A phenylalanine among the leucines and valines of a β-sheet is the landmark of this site on the target, a DUF3303 domain-containing protein from Mycobacterium. The binder is a 67-residue miniprotein. All structures and changes in binding described here are computed, and none has been checked by experiment.

Target sequence: MTKSAQALVCFLVEWYQGGPIGLSADDAAVHLLRAASASERLGEPVDLVLVLTMPADSTLFAVFTSADVEAVIHACQRAGWPADRITADVQPWLPAGNPCDGAAVR

Starting binder sequence: QIQVFLRGKDPSEIIALALIFRRYINGSLSSRRRKIFIKILAALASAFDGDDDFDAEEFVEEVLEEQ

Computed backbone of the complex, before any changes:
Amino acid sequence: MTKSAQALVCFLVEWYQGGPIGLSADDAAVHLLRAASASERLGEPVDLVLVLTMPADSTLFAVFTSADVEAVIHACQRAGWPADRITADVQPWLPAGNPCDGAAVR
Amino acid sequence: QIQVFLRGKDPSEIIALALIFRRYINGSLSSRRRKIFIKILAALASAFDGDDDFDAEEFVEEVLEEQ
Repeated sequence: MTKSAQALVCFLVEWYQGGPIGLSADDAAVHLLRAASASERLGEPVDLVLVLTMPADSTLFAVFTSADVEAVIHACQRAGWPADRITADVQPWLPAGNPCDGAAVR
Repeated sequence: QIQVFLRGKDPSEIIALALIFRRYINGSLSSRRRKIFIKILAALASAFDGDDDFDAEEFVEEVLEEQ
């Protein structure tokens, strides 16, 4: 069964409190990458692009790419870190410059 | 101190990521939110310390440029 050729969207995820605050960016990234791998195995692929910690501001940021915000929500929940805020950037992922990057060339 | 994990080090990808954060703060250009954004830019630029092809000053100028 062919997956739909949906454009990938960048999602900015923010946490302001709880378990992820105080972790190094690498430790938070390892945790989120495990959750992303589990999401992919369950048919809800997400890809972690960035983790940025701002400990003086008590904030963790992460950027994921996915076709679906629900996949990002579920990945964060599987990590045990439900997102405090998710902002969708509806523009396609810029480095490829191609809005159908995940599907068009099969 | 700000720490960054980044999947990939292509400068064009870093600009795209910085623009996402710019949109995060762009609805309010208060001095507080601008200072937070400058910290984020500095952290992203420092991920390329030691890369001779990367110009951190040019990167900051491109991201701060009005659309």

The binder's first strand pairs with the target's sheet through backbone hydrogen bonds to Val49, Val51 and Thr53. Its first helix lies across target Leu12, Leu50 and Phe61, and its second rests against target Met54. Each design applies its swaps, always in the binder, to the running best.

The L17Y/I40W variant looks, in the prediction, like a worse binder than the starting design. Binder Leu17, in the first helix, packs against target Val49, Val63 and Trp93, and binder Ile40, in the second, against target Leu52, Met54 and Phe61. With both enlarged, no reliable complex emerges. Crowding is plausible, but neither swap can be singled out.

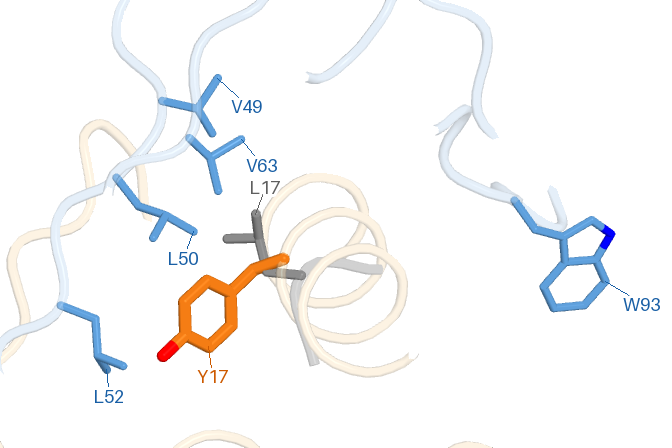
L17Y near target Val49, Val63 and Trp93, with the old side chain gray, the new one orange and target residues blue. The close-ups each come from a single predicted structure, whose polar contacts are dashed; the discussion ignores those that don't recur across predictions.

V4I is likely an improvement in predicted binding, and is kept. Both side chains pack from the binder's strand onto target Leu52, while binder Arg7 now reaches target Leu33 and binder Phe21 reaches target Val63. Isoleucine retains the β-branching that suits a strand, and its extra carbon may tighten the fit.

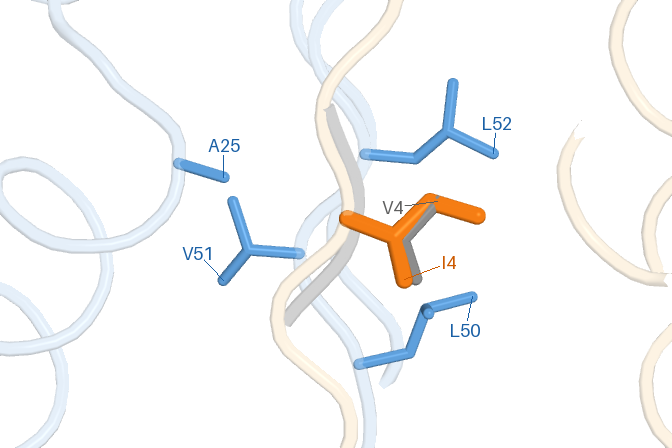
V4I beside target Leu50, Val51 and Leu52.

For binding to the target, F5N/A16N is predicted to be very harmful. Binder Phe5 lies against target Ala25, Ala29, Leu33, Leu48 and Val51, between a helix and the sheet, and binder Ala16 touches target Trp93. The variant has no dependable pose. Polar amides probably suit these nonpolar surroundings poorly, though their separate effects are unknown.

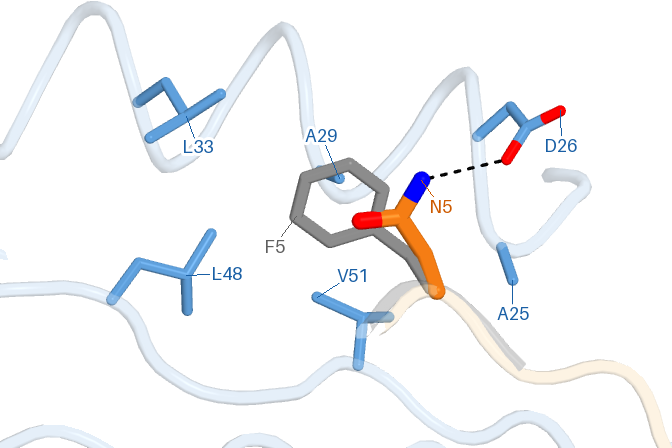
F5N among target Ala25, Ala29, Leu33, Leu48 and Val51.

Consider E13T. Relative to the running best, predicted affinity is neither raised nor lowered. Glu13, in the binder's first helix, only grazes target Trp93 and Pro95, and threonine makes no lasting contact, so there is apparently little to lose. The swap is not kept.

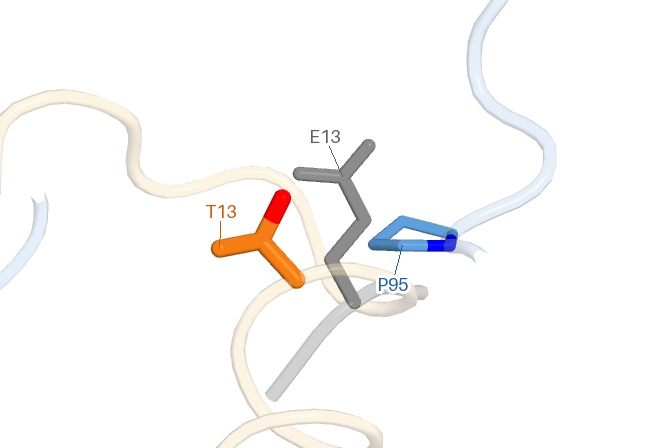
E13T near target Pro95.

Applied to the running best, F5L/F21Y strongly disfavors binding in the model, and the complex cannot be placed with confidence. Leucine offers less surface than binder Phe5, while tyrosine adds a hydroxyl where binder Phe21 meets target Leu12, Leu50, Phe61 and Val63. An underfilled pocket, a buried polar group or both could be responsible.

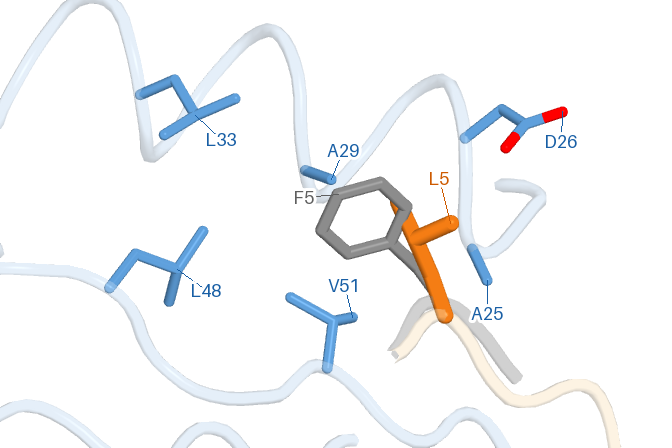
F5L facing target Ala25, Ala29, Leu33, Leu48 and Val51.

The R7V/R23V variant is predicted to be a far worse binder than the running best. Binder Arg7, just past the strand, touches target Leu33 and pairs its backbone with target Val49. Binder Arg23 packs on target Asp89 and hydrogen-bonds to the backbone of target Ala88. No credible pose remains, perhaps because valine lacks arginine's reach and polar tip at one or both positions.

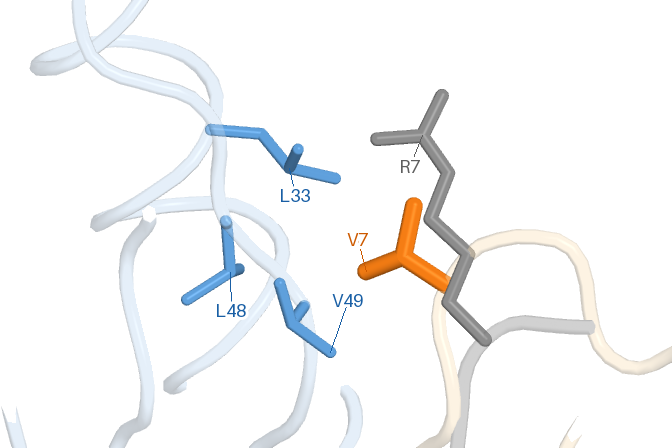
R7V beside target Leu33, Leu48 and Val49.

I2T is likely a wash for predicted binding, and is set aside. Ile2, near the binder's N-terminus, packs on target Leu52 and Met54, whereas threonine merely brushes them and Thr53. Binder Ile4 picks up target Leu50, which may offset the loss.

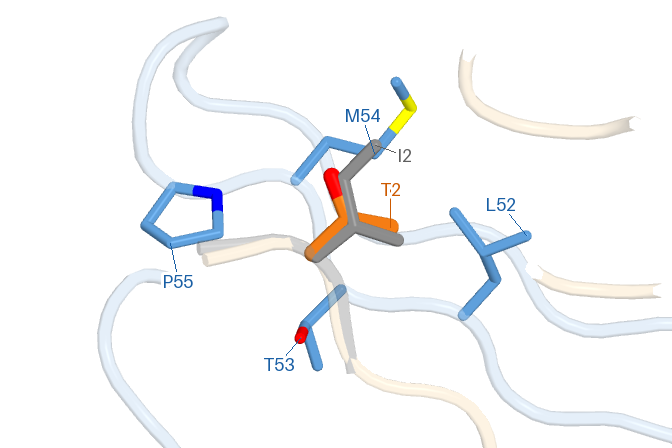
I2T next to target Leu52, Thr53 and Met54.

For binding to the target, Y24R/E66S is predicted to be beneficial, and both swaps are carried forward. Tyr24, in the binder's first helix, packs on target Leu12 and Glu14. Arginine keeps the Leu12 contact and forms a salt bridge with Glu14, although it also lies against the like-charged target Arg85. Binder position 66 has no stable contact in either form. The salt bridge is an attractive explanation, but its effect is not isolated.

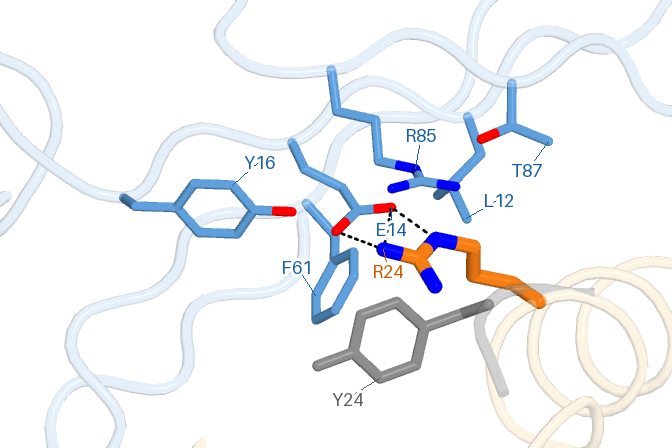
Y24R among target Leu12, Glu14 and Arg85.

Consider F5W. The computed affinity rises, and the variant becomes the running best. Tryptophan preserves phenylalanine's packing and the backbone pairing with target Val51, and extends to target Val49 and Leu50. The larger ring probably fills the space between the target's helix and sheet more completely, consistent with the losses in both designs that shrink this residue.

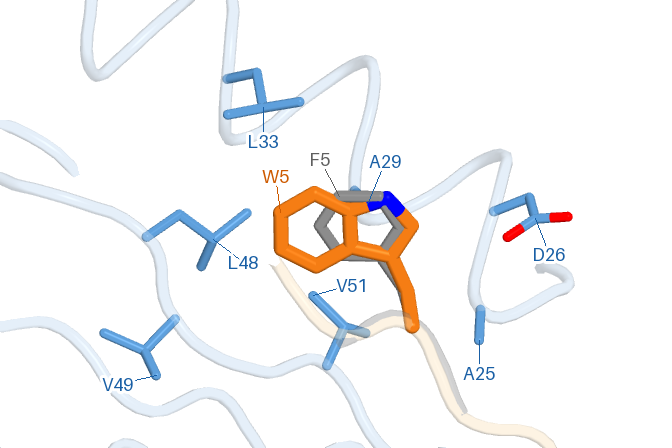
F5W against target Ala25, Ala29, Leu33, Val49 and Val51.

Applied to the running best, R32H is binding-neutral in the model and is not adopted. Arg32, in the binder's second helix, forms a salt bridge with target Asp57, which histidine scarcely reaches. That ion pair seems to contribute little.

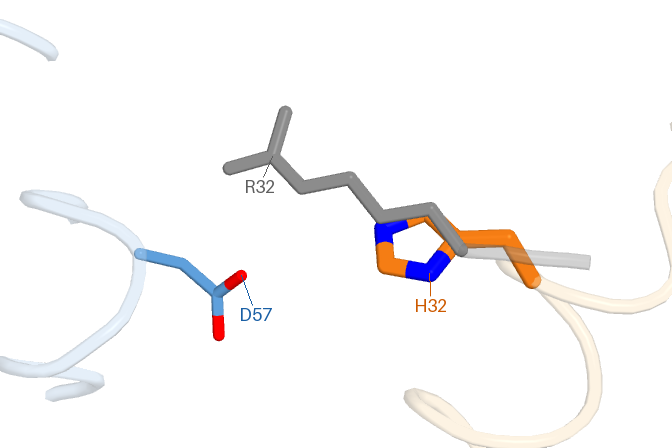
R32H near target Asp57.

The I40M variant looks like a worse binder than the running best, as computed. Methionine retains isoleucine's contacts with target Leu52 and Met54 and adds Phe61. However, binder Gln3 loses a hydrogen bond to target Thr53, and binder Arg32 loses its salt bridge. The longer side chain may shift how the binder sits.

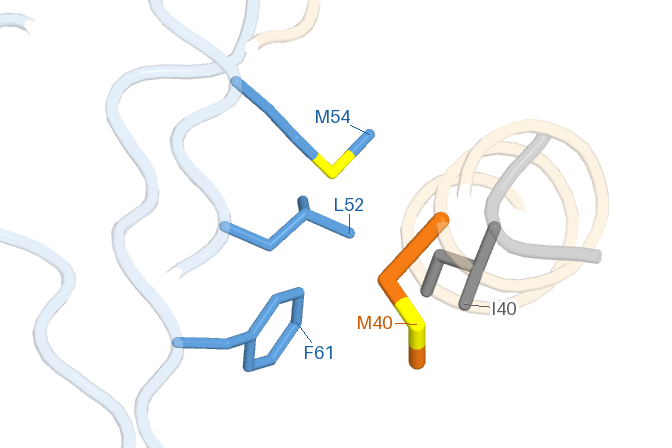
I40M against target Leu52, Met54 and Phe61.

E13W/I20M is likely a setback for predicted binding. Tryptophan adds target Pro95 to the Val49 and Trp93 that binder Glu13 now touches. Methionine at binder position 20 stays on target Leu12 and Asp89 but trades Cys10 for Val63, and binder Leu17 leaves target Leu50. The added bulk may unsettle the first helix, though the blame cannot be divided.

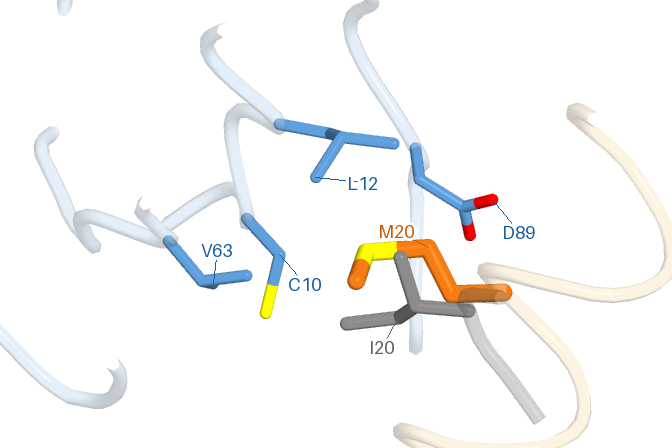
I20M among target Cys10, Leu12, Val63 and Asp89.

For binding to the target, Q1S/F37L is expected to be beneficial, and the pair joins the running best. Before and after, the binder's first residue only skims target Thr53 and Pro55, and position 37, in its second helix, has no persistent target contact. The contacts do not explain the gain.

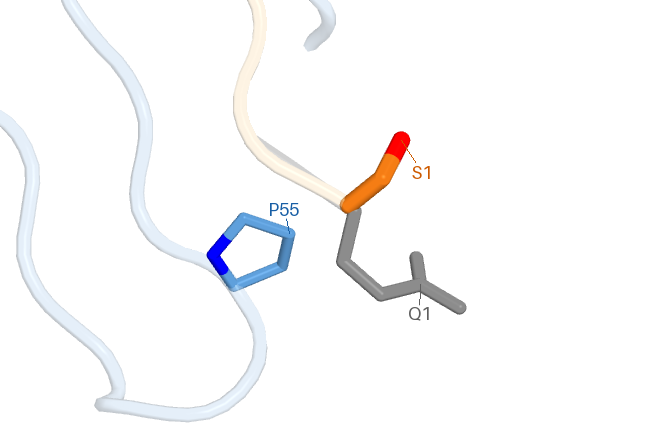
Q1S near target Pro55.

Consider I36A. Relative to the running best, predicted affinity is sharply lowered. Isoleucine and alanine both pack from the binder's second helix onto target Met54, so the contacts do not account for so large a drop. The larger side chain may support the binder's own fold.

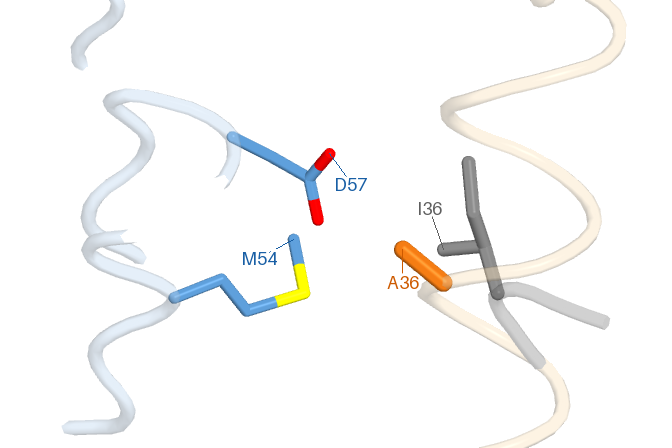
I36A beside target Met54 and Asp57.

Applied to the running best, I40A is predicted to be binding-neutral, and isoleucine stays. Alanine keeps target Leu52 and exchanges Met54 for Phe61, while binder Arg23 gains a hydrogen bond to target Ala88. Taken with the methionine and tryptophan designs, this suggests that position 40 tolerates trimming better than lengthening.

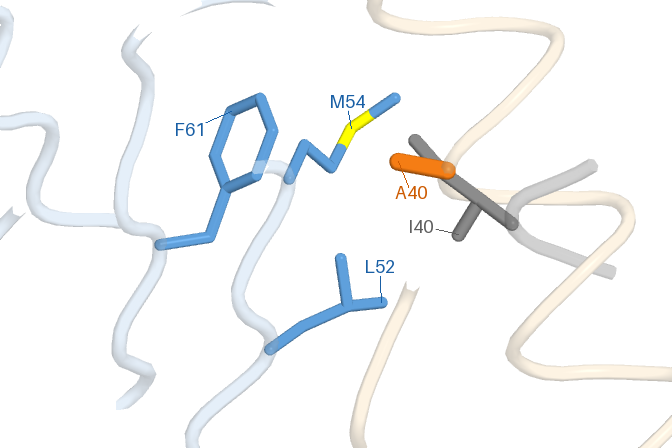
I40A facing target Leu52, Met54 and Phe61.

The I2T/G8D variant is modelled as a better binder than the running best, and replaces it. Threonine again loosens the packing on target Leu52 and Met54, binder loop position 8 has no consistent contact as glycine or aspartate, and binder Ile36 eases away from target Met54. These contacts offer no explanation. The earlier neutral result for I2T hints at a role for G8D, but comes from a different background.

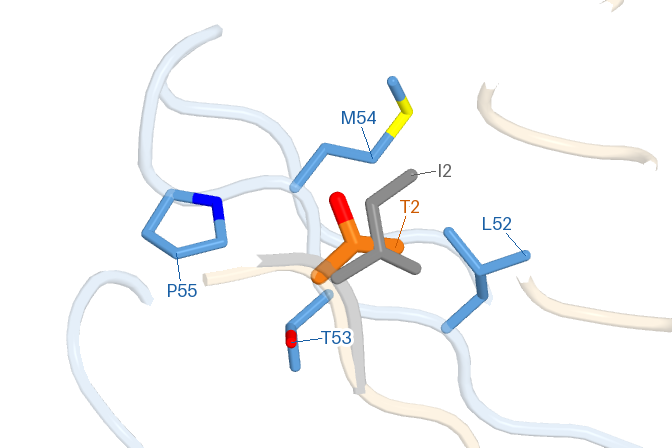
I2T alongside target Leu52, Thr53, Met54 and Pro55.

I36A, on this new background, is likely a large setback for predicted binding. Both isoleucine and alanine now make only glancing contact with target Met54. A repeated penalty with so little contact at stake supports the inference that Ile36 braces the binder itself.

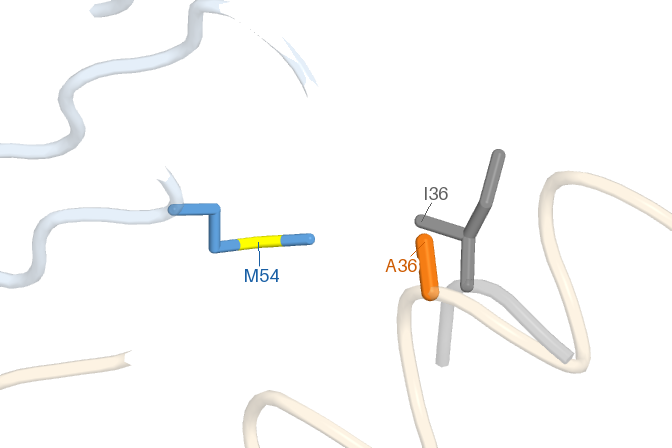
I36A near target Met54.

For binding to the target, R7P is predicted to be harmful. Binder Arg7 here forms a salt bridge with target Asp47, and both packs and pairs its backbone with target Val49. Proline hardly touches Val49, and binder Trp5 loses that contact too. Lacking a charge and a backbone NH, proline probably frays the end of the paired strand.

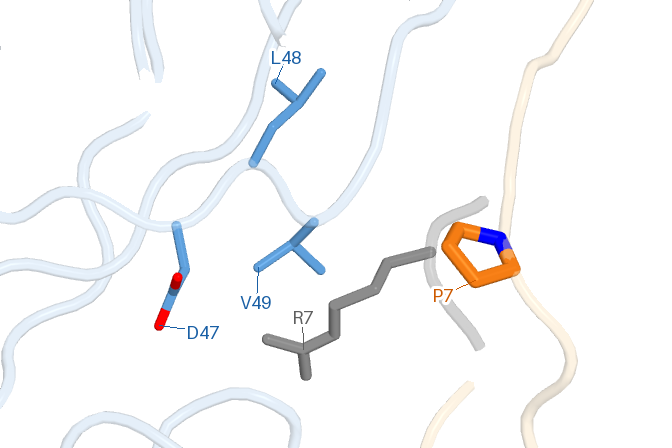
R7P beside target Asp47, Leu48 and Val49.

The best design overall carries Q1S/I2T/V4I/F5W/G8D/Y24R/F37L/E66S. It is predicted to bind far better than the starting design, with a confidently modelled interface.

Final binder sequence: STQIWLRDKDPSEIIALALIFRRRINGSLSSRRRKILIKILAALASAFDGDDDFDAEEFVEEVLESQ

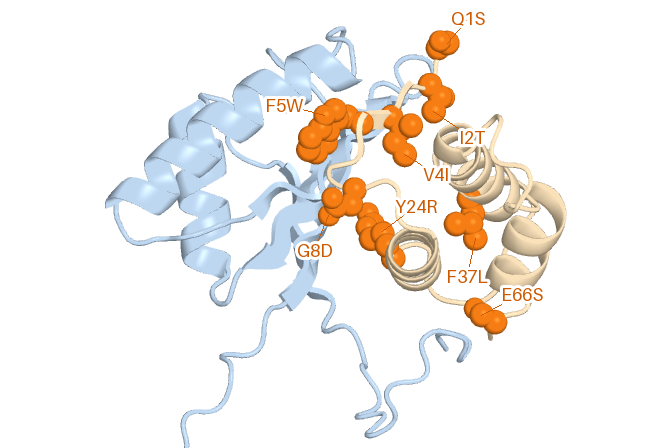
The final complex, with the target pale blue, the binder pale orange and side chains that differ from the start as orange spheres.

The predictions favor a binder that extends the target's sheet, pairing positions 3, 5 and 7 with target Thr53, Val51 and Val49. Tryptophan is preferred at position 5, against target Ala25, Ala29 and Leu33, and isoleucine at position 4. Leu17, Ile20 and Phe21 of the binder cover the nonpolar face around target Leu12, Leu50, Phe61 and Val63, and no design that alters them fares as well, although each includes a second swap. At the rim, the favored design pairs binder Arg7, Arg23, Arg24 and Lys39 with target Asp47, Asp89, Glu14 and Asp57, respectively. Position 36 needs more than alanine despite its light contact, whereas positions 2, 13 and 32 accept the smaller residues tried singly. The predictions argue against proline at position 7, a longer side chain at position 40 and, less directly, a smaller or polar residue at position 5.